# Minibinder design against a Pareuzebyella sediminis hydrolase

The target is a hydrolase from Pareuzebyella sediminis.

Target sequence: MKLKIEQLQDAVSRGEIKALELQYFSLENNDDALAYYDHLNIEDPARYIADKLLETNESKGDNPLIPYEGMESDFKINKIKILNHKWIIADFSDGKYWGELILKYELKDDLGVDFTLLDHLLYTHSQ

Starting binder sequence: SSRRRRLSLSEEDEAFFRAQREAFDAQFEEFERRIKRIFAEHAREPDNDDDDEEEEALMAQVLAALRENHREFLEQMEEAFRRFRSS

In silico complex, binder last:
Amino acid sequence: MKLKIEQLQDAVSRGEIKALELQYFSLENNDDALAYYDHLNIEDPARYIADKLLETNESKGDNPLIPYEGMESDFKINKIKILNHKWIIADFSDGKYWGELILKYELKDDLGVDFTLLDHLLYTHSQ
Amino acid sequence: SSRRRRLSLSEEDEAFFRAQREAFDAQFEEFERRIKRIFAEHAREPDNDDDDEEEEALMAQVLAALRENHREFLEQMEEAFRRFRSS
């Protein structure tokens, strides 16, 4: 039983990588959100924001936005969706466990981006 | 049990995965309830300049995306289970 759980979780972690793109969604359905960024002269704001979020993985150890310590390896953010001018959801994993983050973000006039963790889900086994 | 019936290990595995899926659904449903409370609190903030319809649209976007990610997670777990079962 215990071994089968790990095998299934490992397979999910590995399998979804080949079927998934690291994708973010443009702000395409949020004209008001795009208007917030018109003055910043950014070609693709969603990609810019997603890249800034991925840079947080460059910290030593676990990503600082993830409220867990990795057991096998460090927790990192993997899949990012920029939903509108306020909210992001992102997936995270340490190679064995997987979860979701909901983040608030602010793209500032100096092109810096602040991220705030609002809540998260870490999927756990039923034991 | 030595042999324990070389019977369908898949039946026990399928029951196990079904129980895991149900547990993941319960975890996600609790997460979804927390998110709805966060949005309700955010919508009542005095410095929020969005109107009620805009705030509901933002919440709907987040919830739909979270539900889609949860569904994808369960599908990936099921696909991995099938691969394990067929090996």

All structures here, and all judgments of whether binding rises, falls or holds, are computed rather than measured.

## R34->H + F39->M + F84->W

In the starting binder, the first baseline, R34 forms a salt bridge with target D119 and a hydrogen bond to the target's H120 backbone. Binder F39 packs on target W87, and binder F84 on target K4 and Q7.

The modelled interaction gets much weaker, and no reliable pose emerges. Histidine is shorter than arginine and mostly uncharged, so a lost salt bridge is plausible, though the other replacements may contribute.

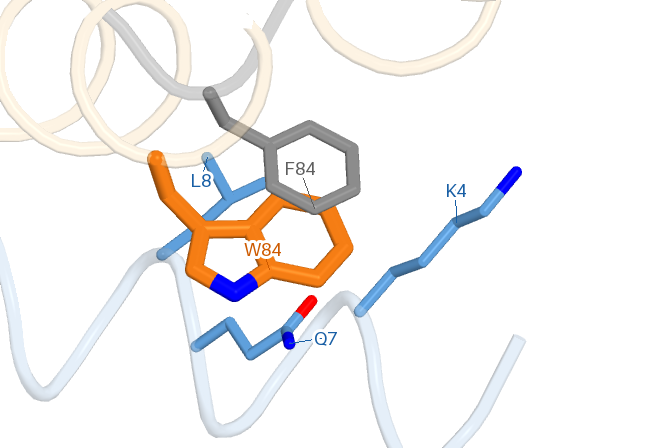
F84->W near target K4, Q7 and L8, overlaid on the baseline pose, with the old side chain gray, the new one orange and target residues blue. Here and below, any dashes link polar atoms that lie close in one sampled model; only those that persist from model to model count as bonds in the text.

## F16->M + Q27->D + A65->V

Binder F16 rests on target I5, and binder A65 on target L83. The binder's Q27 hydrogen-bonds to both the side chain and backbone of target T124.

This variant is a far poorer predicted binder. The pose shifts: binder V65 meets target L22, F25, K81, L83 and I89, while M16 has no steady partner and D27 only grazes target L121. Salt bridges to target K4 and K86 disappear. The added packing apparently cannot offset the lost polar contacts.

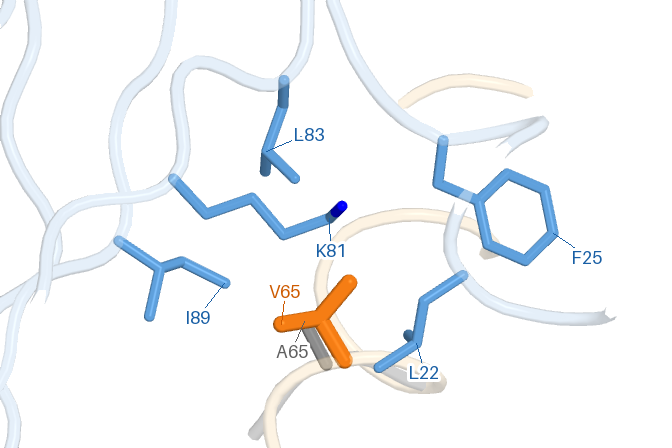
A65->V with target L22, F25, K81, L83 and I89, the baseline overlaid on the variant's pose.

## R34->N + I38->F + L66->E

Binder R34 and I38 both lie against target D119, with I38 also touching target L118. Binder L66 packs on target I89.

Together the replacements are predicted to impair binding severely, leaving the binder's placement uncertain. Asparagine cannot make a salt bridge, phenylalanine may crowd its neighbors, and glutamate brings charge to a hydrophobic contact. Any of these could be responsible.

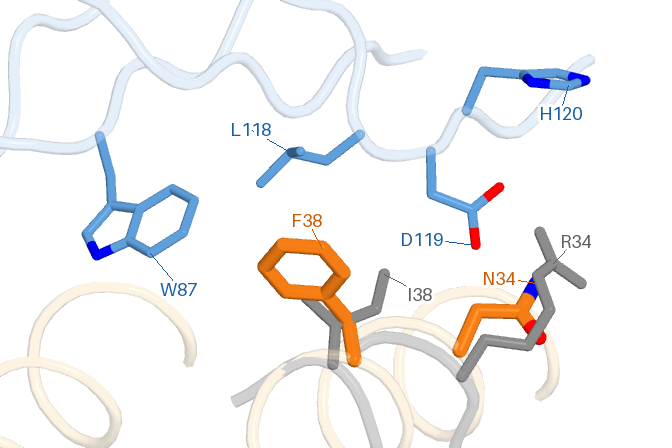
I38->F + R34->N near target W87, L118, D119 and H120, overlaid on the baseline pose.

## D13->Q + A19->I + F73->Y

Binder D13 pairs with target K4, A19 has no regular partner, and F73 packs on target V12, W98 and Y123.

Predicted binding is about the same, and the baseline stays. Binder Q13 gives up the salt bridge, I19 brushes target S126, and Y73 keeps target W98 and Y123 while trading V12 for E16. The retained aromatic ring probably preserves the packing that matters.

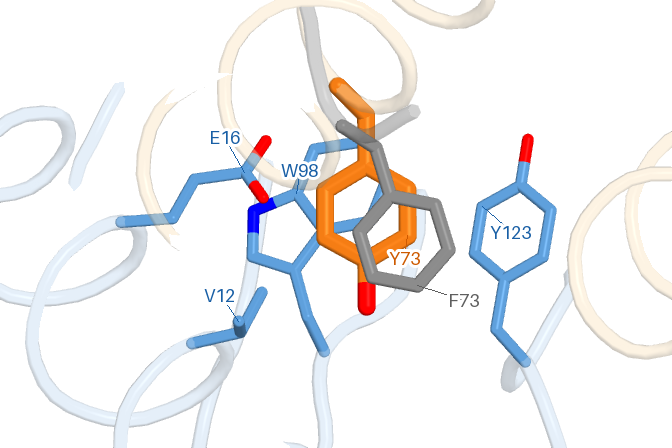
F73->Y with target V12, E16, W98 and Y123.

## D13->L + D50->G + A65->I

Binder D13 and the loop residue D50 form salt bridges with target K4 and K86, respectively. Binder A65 touches target L83.

The modelled interaction holds roughly steady, so nothing is carried forward. Binder L13 and G50 make no lasting contacts, and in a shifted pose I65 packs on target L22, K81 and I89. Binder E55 also loses its bridge to target K86. New packing may balance these losses, and the bridge to target K4 again looks dispensable.

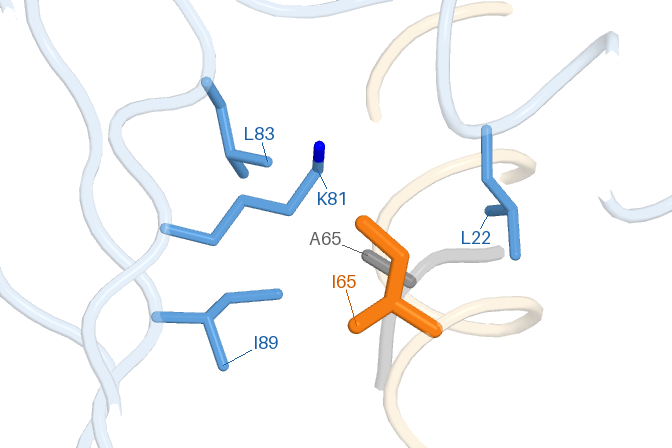
A65->I with target L22, K81, L83 and I89.

## A19->H + Q27->V + E68->Y

Binder A19 and E68 have no steady hold on the target, whereas Q27 hydrogen-bonds to target T124.

Predicted binding falls sharply, with no dependable pose. Valine's side chain cannot hydrogen-bond, which makes binder position 27 the likeliest cause, although it is not changed alone.

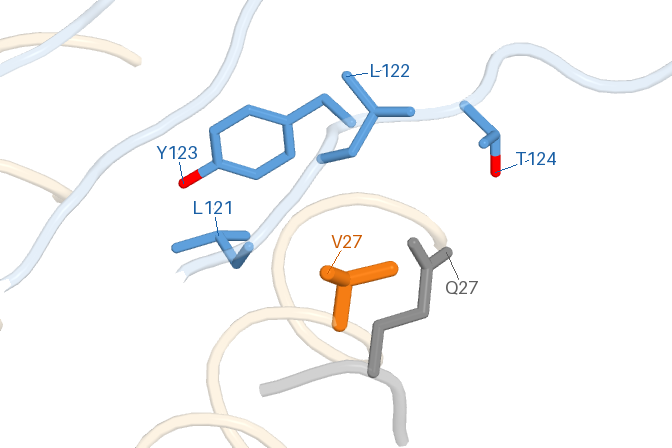
Q27->V near target L121, L122, Y123 and T124.

## R4->L + F24->Y + D49->E

Binder F24 packs on target Y123. Neither R4, in the binder's first helix, nor D49, in its loop, engages the target consistently.

The result is a better predicted binder and becomes the baseline. Binder Y24 still packs on target Y123, and L4 and E49 remain without steady partners. Tyrosine keeps the ring and adds a hydroxyl, but the contacts do not explain the gain or show which replacement provides it.

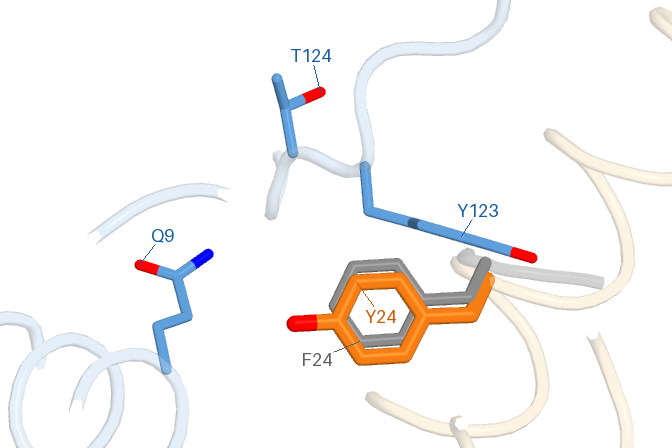
F24->Y with target Q9, Y123 and T124.

## F31->I + I38->L + N69->R

Binder F31 lies across the target strand at D119, H120 and L121, and binder I38 packs on target L118 and D119. Binder N69 hydrogen-bonds to target K81 and E100.

The modelled interaction becomes far weaker, and the pose is unresolved. Isoleucine lacks the broad ring that covers the strand, while arginine may be too long for asparagine's polar site. The change to leucine could matter too.

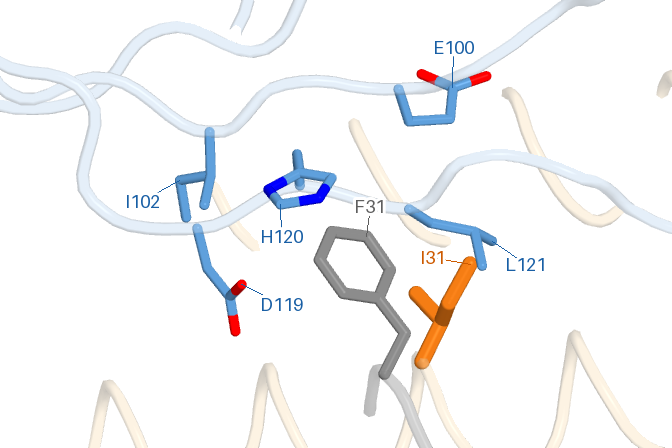
F31->I near target E100, I102, D119, H120 and L121, overlaid on the baseline pose.

## F16->M + E54->R + F73->I

In this baseline, binder F16 has no steady target contact, E54 grazes target H85, and F73 packs on target W98 and Y123.

This combination is predicted to impair binding greatly. The binder adopts a different pose, where I73 retains only target Y123 and neither M16 nor R54 finds a stable partner. Since tyrosine was tolerated at 73, losing the ring is a reasonable suspect, though F16->M also appeared in an earlier weakened variant.

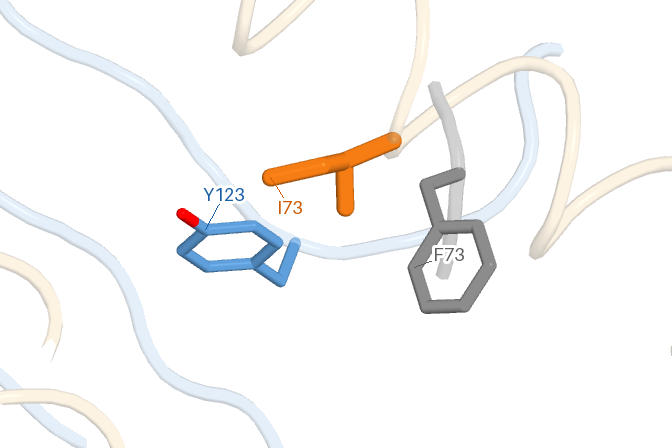
F73->I with target Y123, the baseline overlaid on the variant's pose.

## Q27->F + A65->R + H70->N

Binder Q27 and H70 both pack and hydrogen-bond, on target T124 and Y123 respectively. Binder A65 sits against target L83 and I89.

A much poorer predicted binder results, with no trustworthy placement. The replacements probably disturb the hydrogen bonding along target Y123 and T124 while pushing a long, charged side chain into a hydrophobic patch.

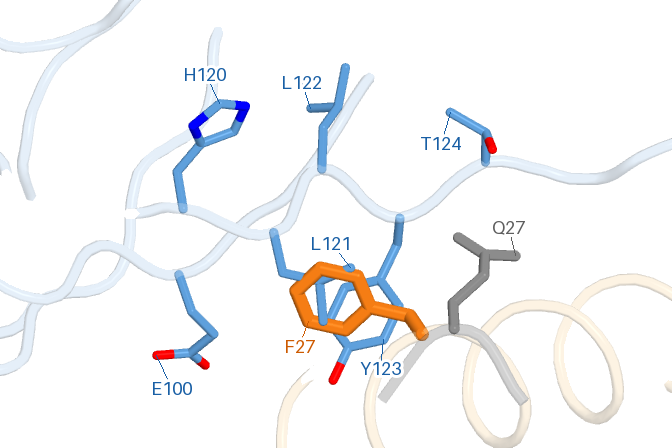
Q27->F near target E100 and H120 through T124, overlaid on the baseline pose.

## R34->Q + L58->A + F73->V

Binder R34 bridges to target D119, L58 packs on target N84 and W87, and F73 on target W98 and Y123.

The modelled interaction weakens drastically and yields no clear pose. Glutamine removes the charge, and alanine and valine shrink the packing surfaces, so several losses may add up.

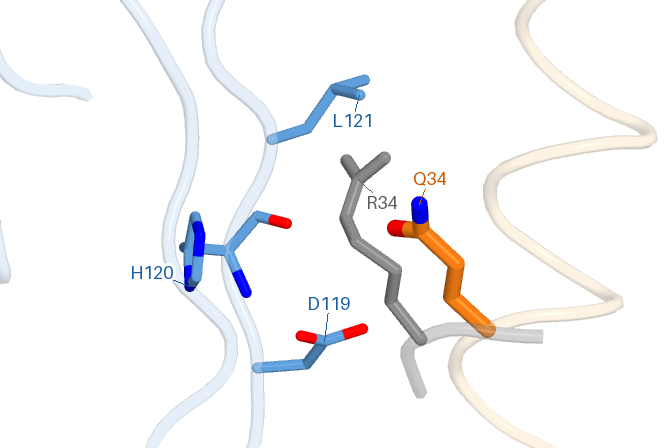
R34->Q near target D119, H120 and L121.

## I35->V + F39->L + L58->T

Binder I35 packs on target I102, F39 on target W87, and L58 on target N84 and W87.

These replacements are predicted to improve binding, and all pass into the baseline. Binder L39 keeps target W87, V35 only skims target I102, and T58 lightly touches target N84, H85 and W87. Elsewhere, binder F31 gains packing on target I102 and binder D50 a hydrogen bond to target H85. Binder R34 loses its packing on target D119 but keeps the salt bridge, and binder H42 loses a hydrogen bond to target K86. Slightly smaller side chains may let the helices seat better, though no single replacement can be credited.

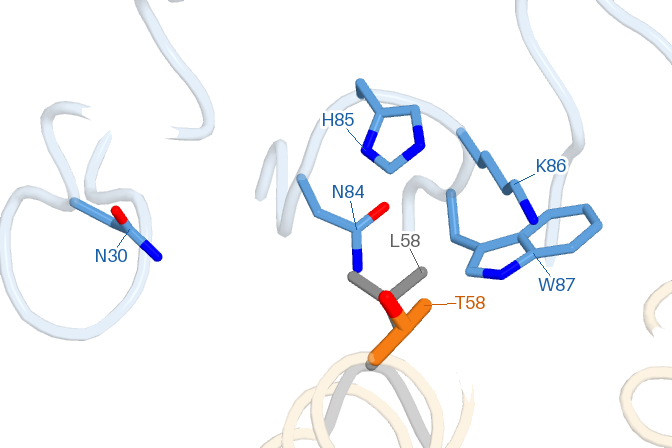
L58->T with target N30, N84, H85, K86 and W87.

## F31->Y + E55->S + A65->M

Binder F31 now spans target E100, I102 and D119 through L121. Binder E55 pairs with target K86, and A65 touches target L83 and I89.

Predicted binding is far weaker, and the complex has no settled arrangement. Even an added hydroxyl may fit badly in the enclosed site at 31, but the lost charge at 55 and added bulk at 65 are alternative explanations.

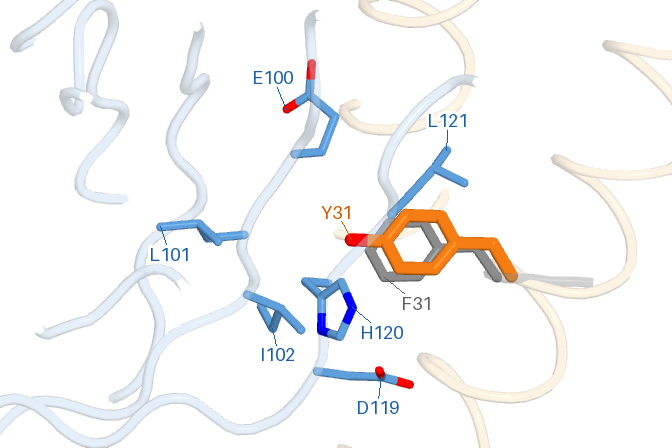
F31->Y near target E100, L101, I102, D119, H120 and L121, overlaid on the baseline pose.

## D51->Q + Q61->E + A65->I

Binder D51 has no regular partner, Q61 hydrogen-bonds to target N84, and A65 packs on target L83 and I89.

The variant is a much poorer predicted binder. Its pose shifts, with I65 on target K81 and I89, and no steady contacts for Q51 or E61. Binder H42, N48 and D50 lose contacts with target W87, K86 and H85, respectively. Binder E45 gains a salt bridge to target K104, but binder E54 approaches the like-charged target D32. A65->I was tolerated earlier, so its effect may depend on context, or Q61->E may be the costly change.

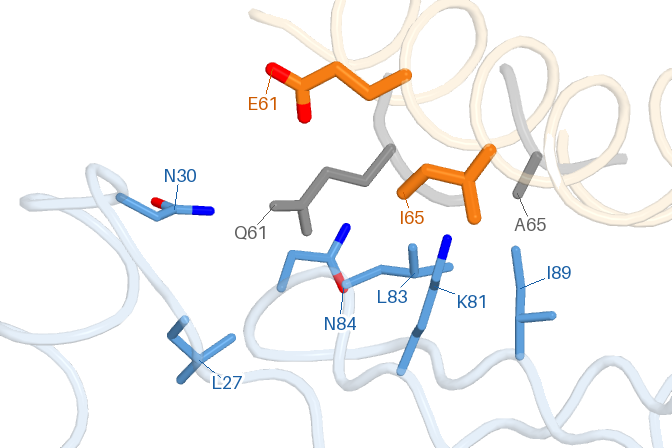
A65->I + Q61->E with target L27, N30, K81, L83, N84 and I89.

## F16->M + F31->T + V35->H

Binder F16 lacks a steady partner, F31 covers the target strands around I102 and L121, and V35 skims target I102.

The modelled interaction gets much weaker, without a credible pose. Threonine likely leaves much of the ring's space empty, and histidine adds polar bulk beside it.

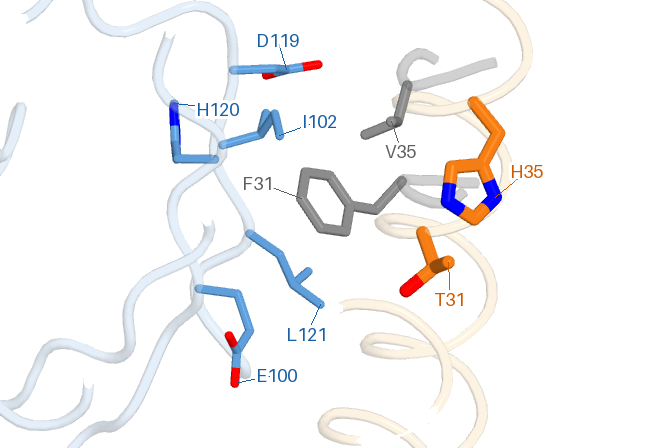
F31->T + V35->H near target E100, I102, D119, H120 and L121, overlaid on the baseline pose.

## Y24->L + Q27->E + N69->D

Binder Y24 packs on target Y123 and Q27 hydrogen-bonds to target T124. Binder N69 hydrogen-bonds to target K81, D91 and E100.

The set is predicted to impair binding heavily, and no pose is well supported. Turning amides into acids removes hydrogen-bond donors, and at 69 it probably brings repulsion from target D91 and E100. The ring at 24 is lost as well.

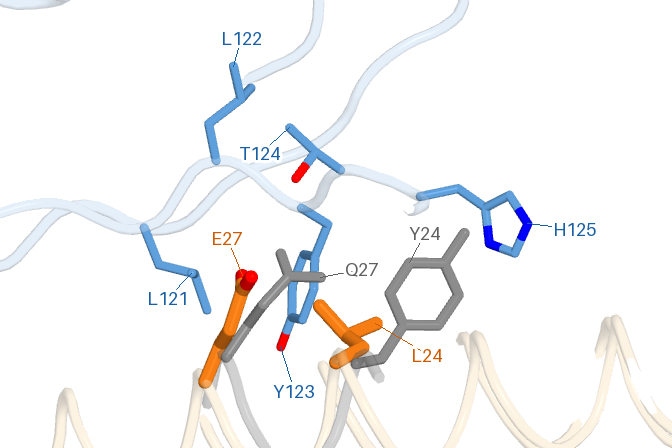
Q27->E + Y24->L near target L121 through H125, overlaid on the baseline pose.

## Q20->D + Q27->I + E72->D

Binder Q20 rests on target H125, Q27 bonds to target T124, and E72 just reaches target K79.

Here predicted binding drops steeply and the placement is uncertain. Every replacement of Q27 accompanies a large loss, suggesting that both its reach and its amide matter, though the shorter aspartates may add to the cost.

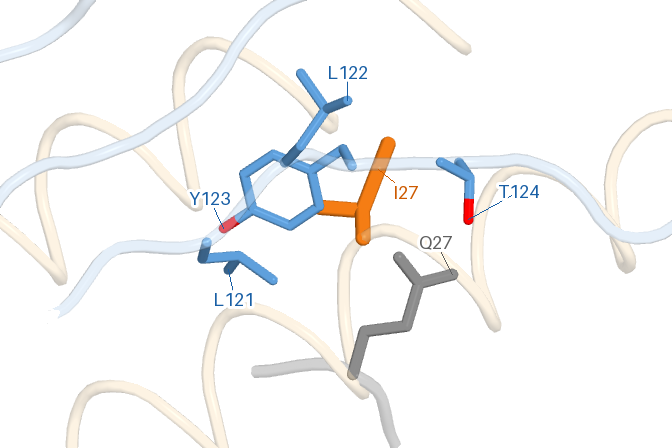
Q27->I near target L121 through T124, overlaid on the baseline pose.

## F31->R + D50->F + E55->D

Binder F31 packs between target E100, I102 and the D119 strand. Binder D50 and E55 both pair with target K86, and D50 also hydrogen-bonds to target Y36 and H85.

This is a far poorer predicted binder, with no reliable pose. An earlier variant lost both bridges to target K86 at no net cost, so suspicion leans toward burying arginine at 31, or toward phenylalanine's bulk in the loop.

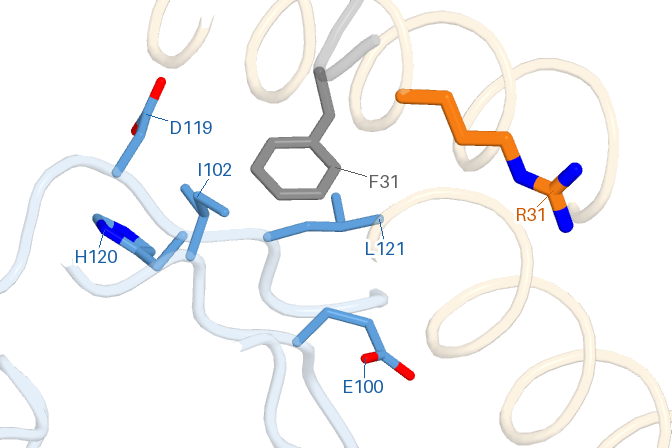
F31->R near target E100, I102, D119, H120 and L121, overlaid on the baseline pose.

## F28->R + E55->W + V62->E

Binder F28 packs on target L121, E55 pairs with target K86, and V62 sits on target L83 and W87.

The modelled interaction is greatly weakened, and its geometry is unresolved. Charged groups at 28 and 62 would be costly to bury against these hydrophobic partners, and tryptophan cannot form the salt bridge.

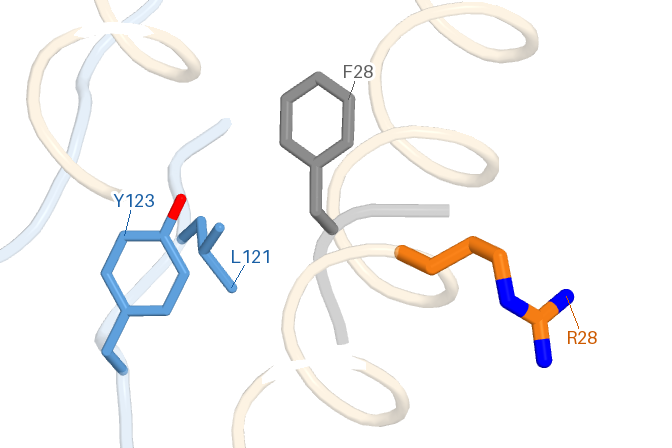
F28->R near target L121 and Y123, overlaid on the baseline pose.

## The resulting design

The best design carries R4->L + F24->Y + I35->V + F39->L + D49->E + L58->T. It is a better predicted binder than the start, with a confidently modelled interface.

Final binder sequence: SSRLRRLSLSEEDEAFFRAQREAYDAQFEEFERRVKRILAEHAREPDNEDDDEEEEATMAQVLAALRENHREFLEQMEEAFRRFRSS

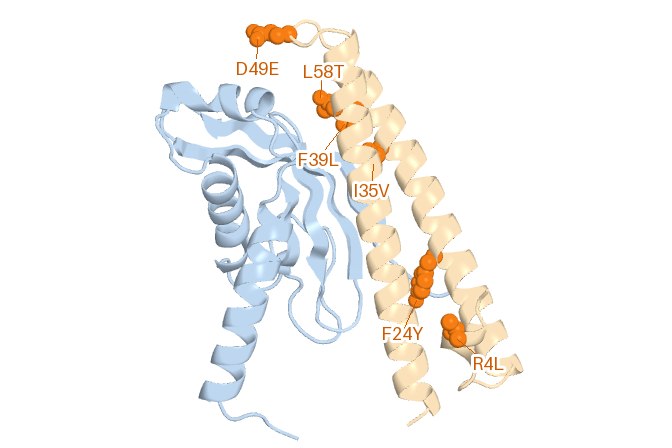
The whole final complex, with the target pale blue, the binder pale orange and side chains that differ from the start as orange spheres.

## What this target wants

The predictions favor two binder helices laid across the target's strands, combining hydrophobic packing with well-placed polar groups. Because replacements always come in groups, preferences at single positions remain inferences.

On the binder's second helix, they favor glutamine at 27 for target T124, phenylalanine at 31 over target I102 and D119 through L121, and arginine at 34 for target D119. Binder Y24, F28 and I38 pack along the same stretch, and modest aliphatic residues suit 35 and 39.

On the third helix, they favor hydrophobic V62 and L66 against target L83, W87 and I89, with a small residue at 65, where larger ones shift or unsettle the pose. Neutral amides suit 61 and 69, histidine at 70 bonds to target Y123, and an aromatic ring at 73 meets target W98 and Y123. Binder D50 and E55 complement target K86, but look less essential, as does the original bridge to target K4.

The changes to avoid are charges on hydrophobic contacts, acids in place of the bonding amides, and loss of the rings at 31 and 73.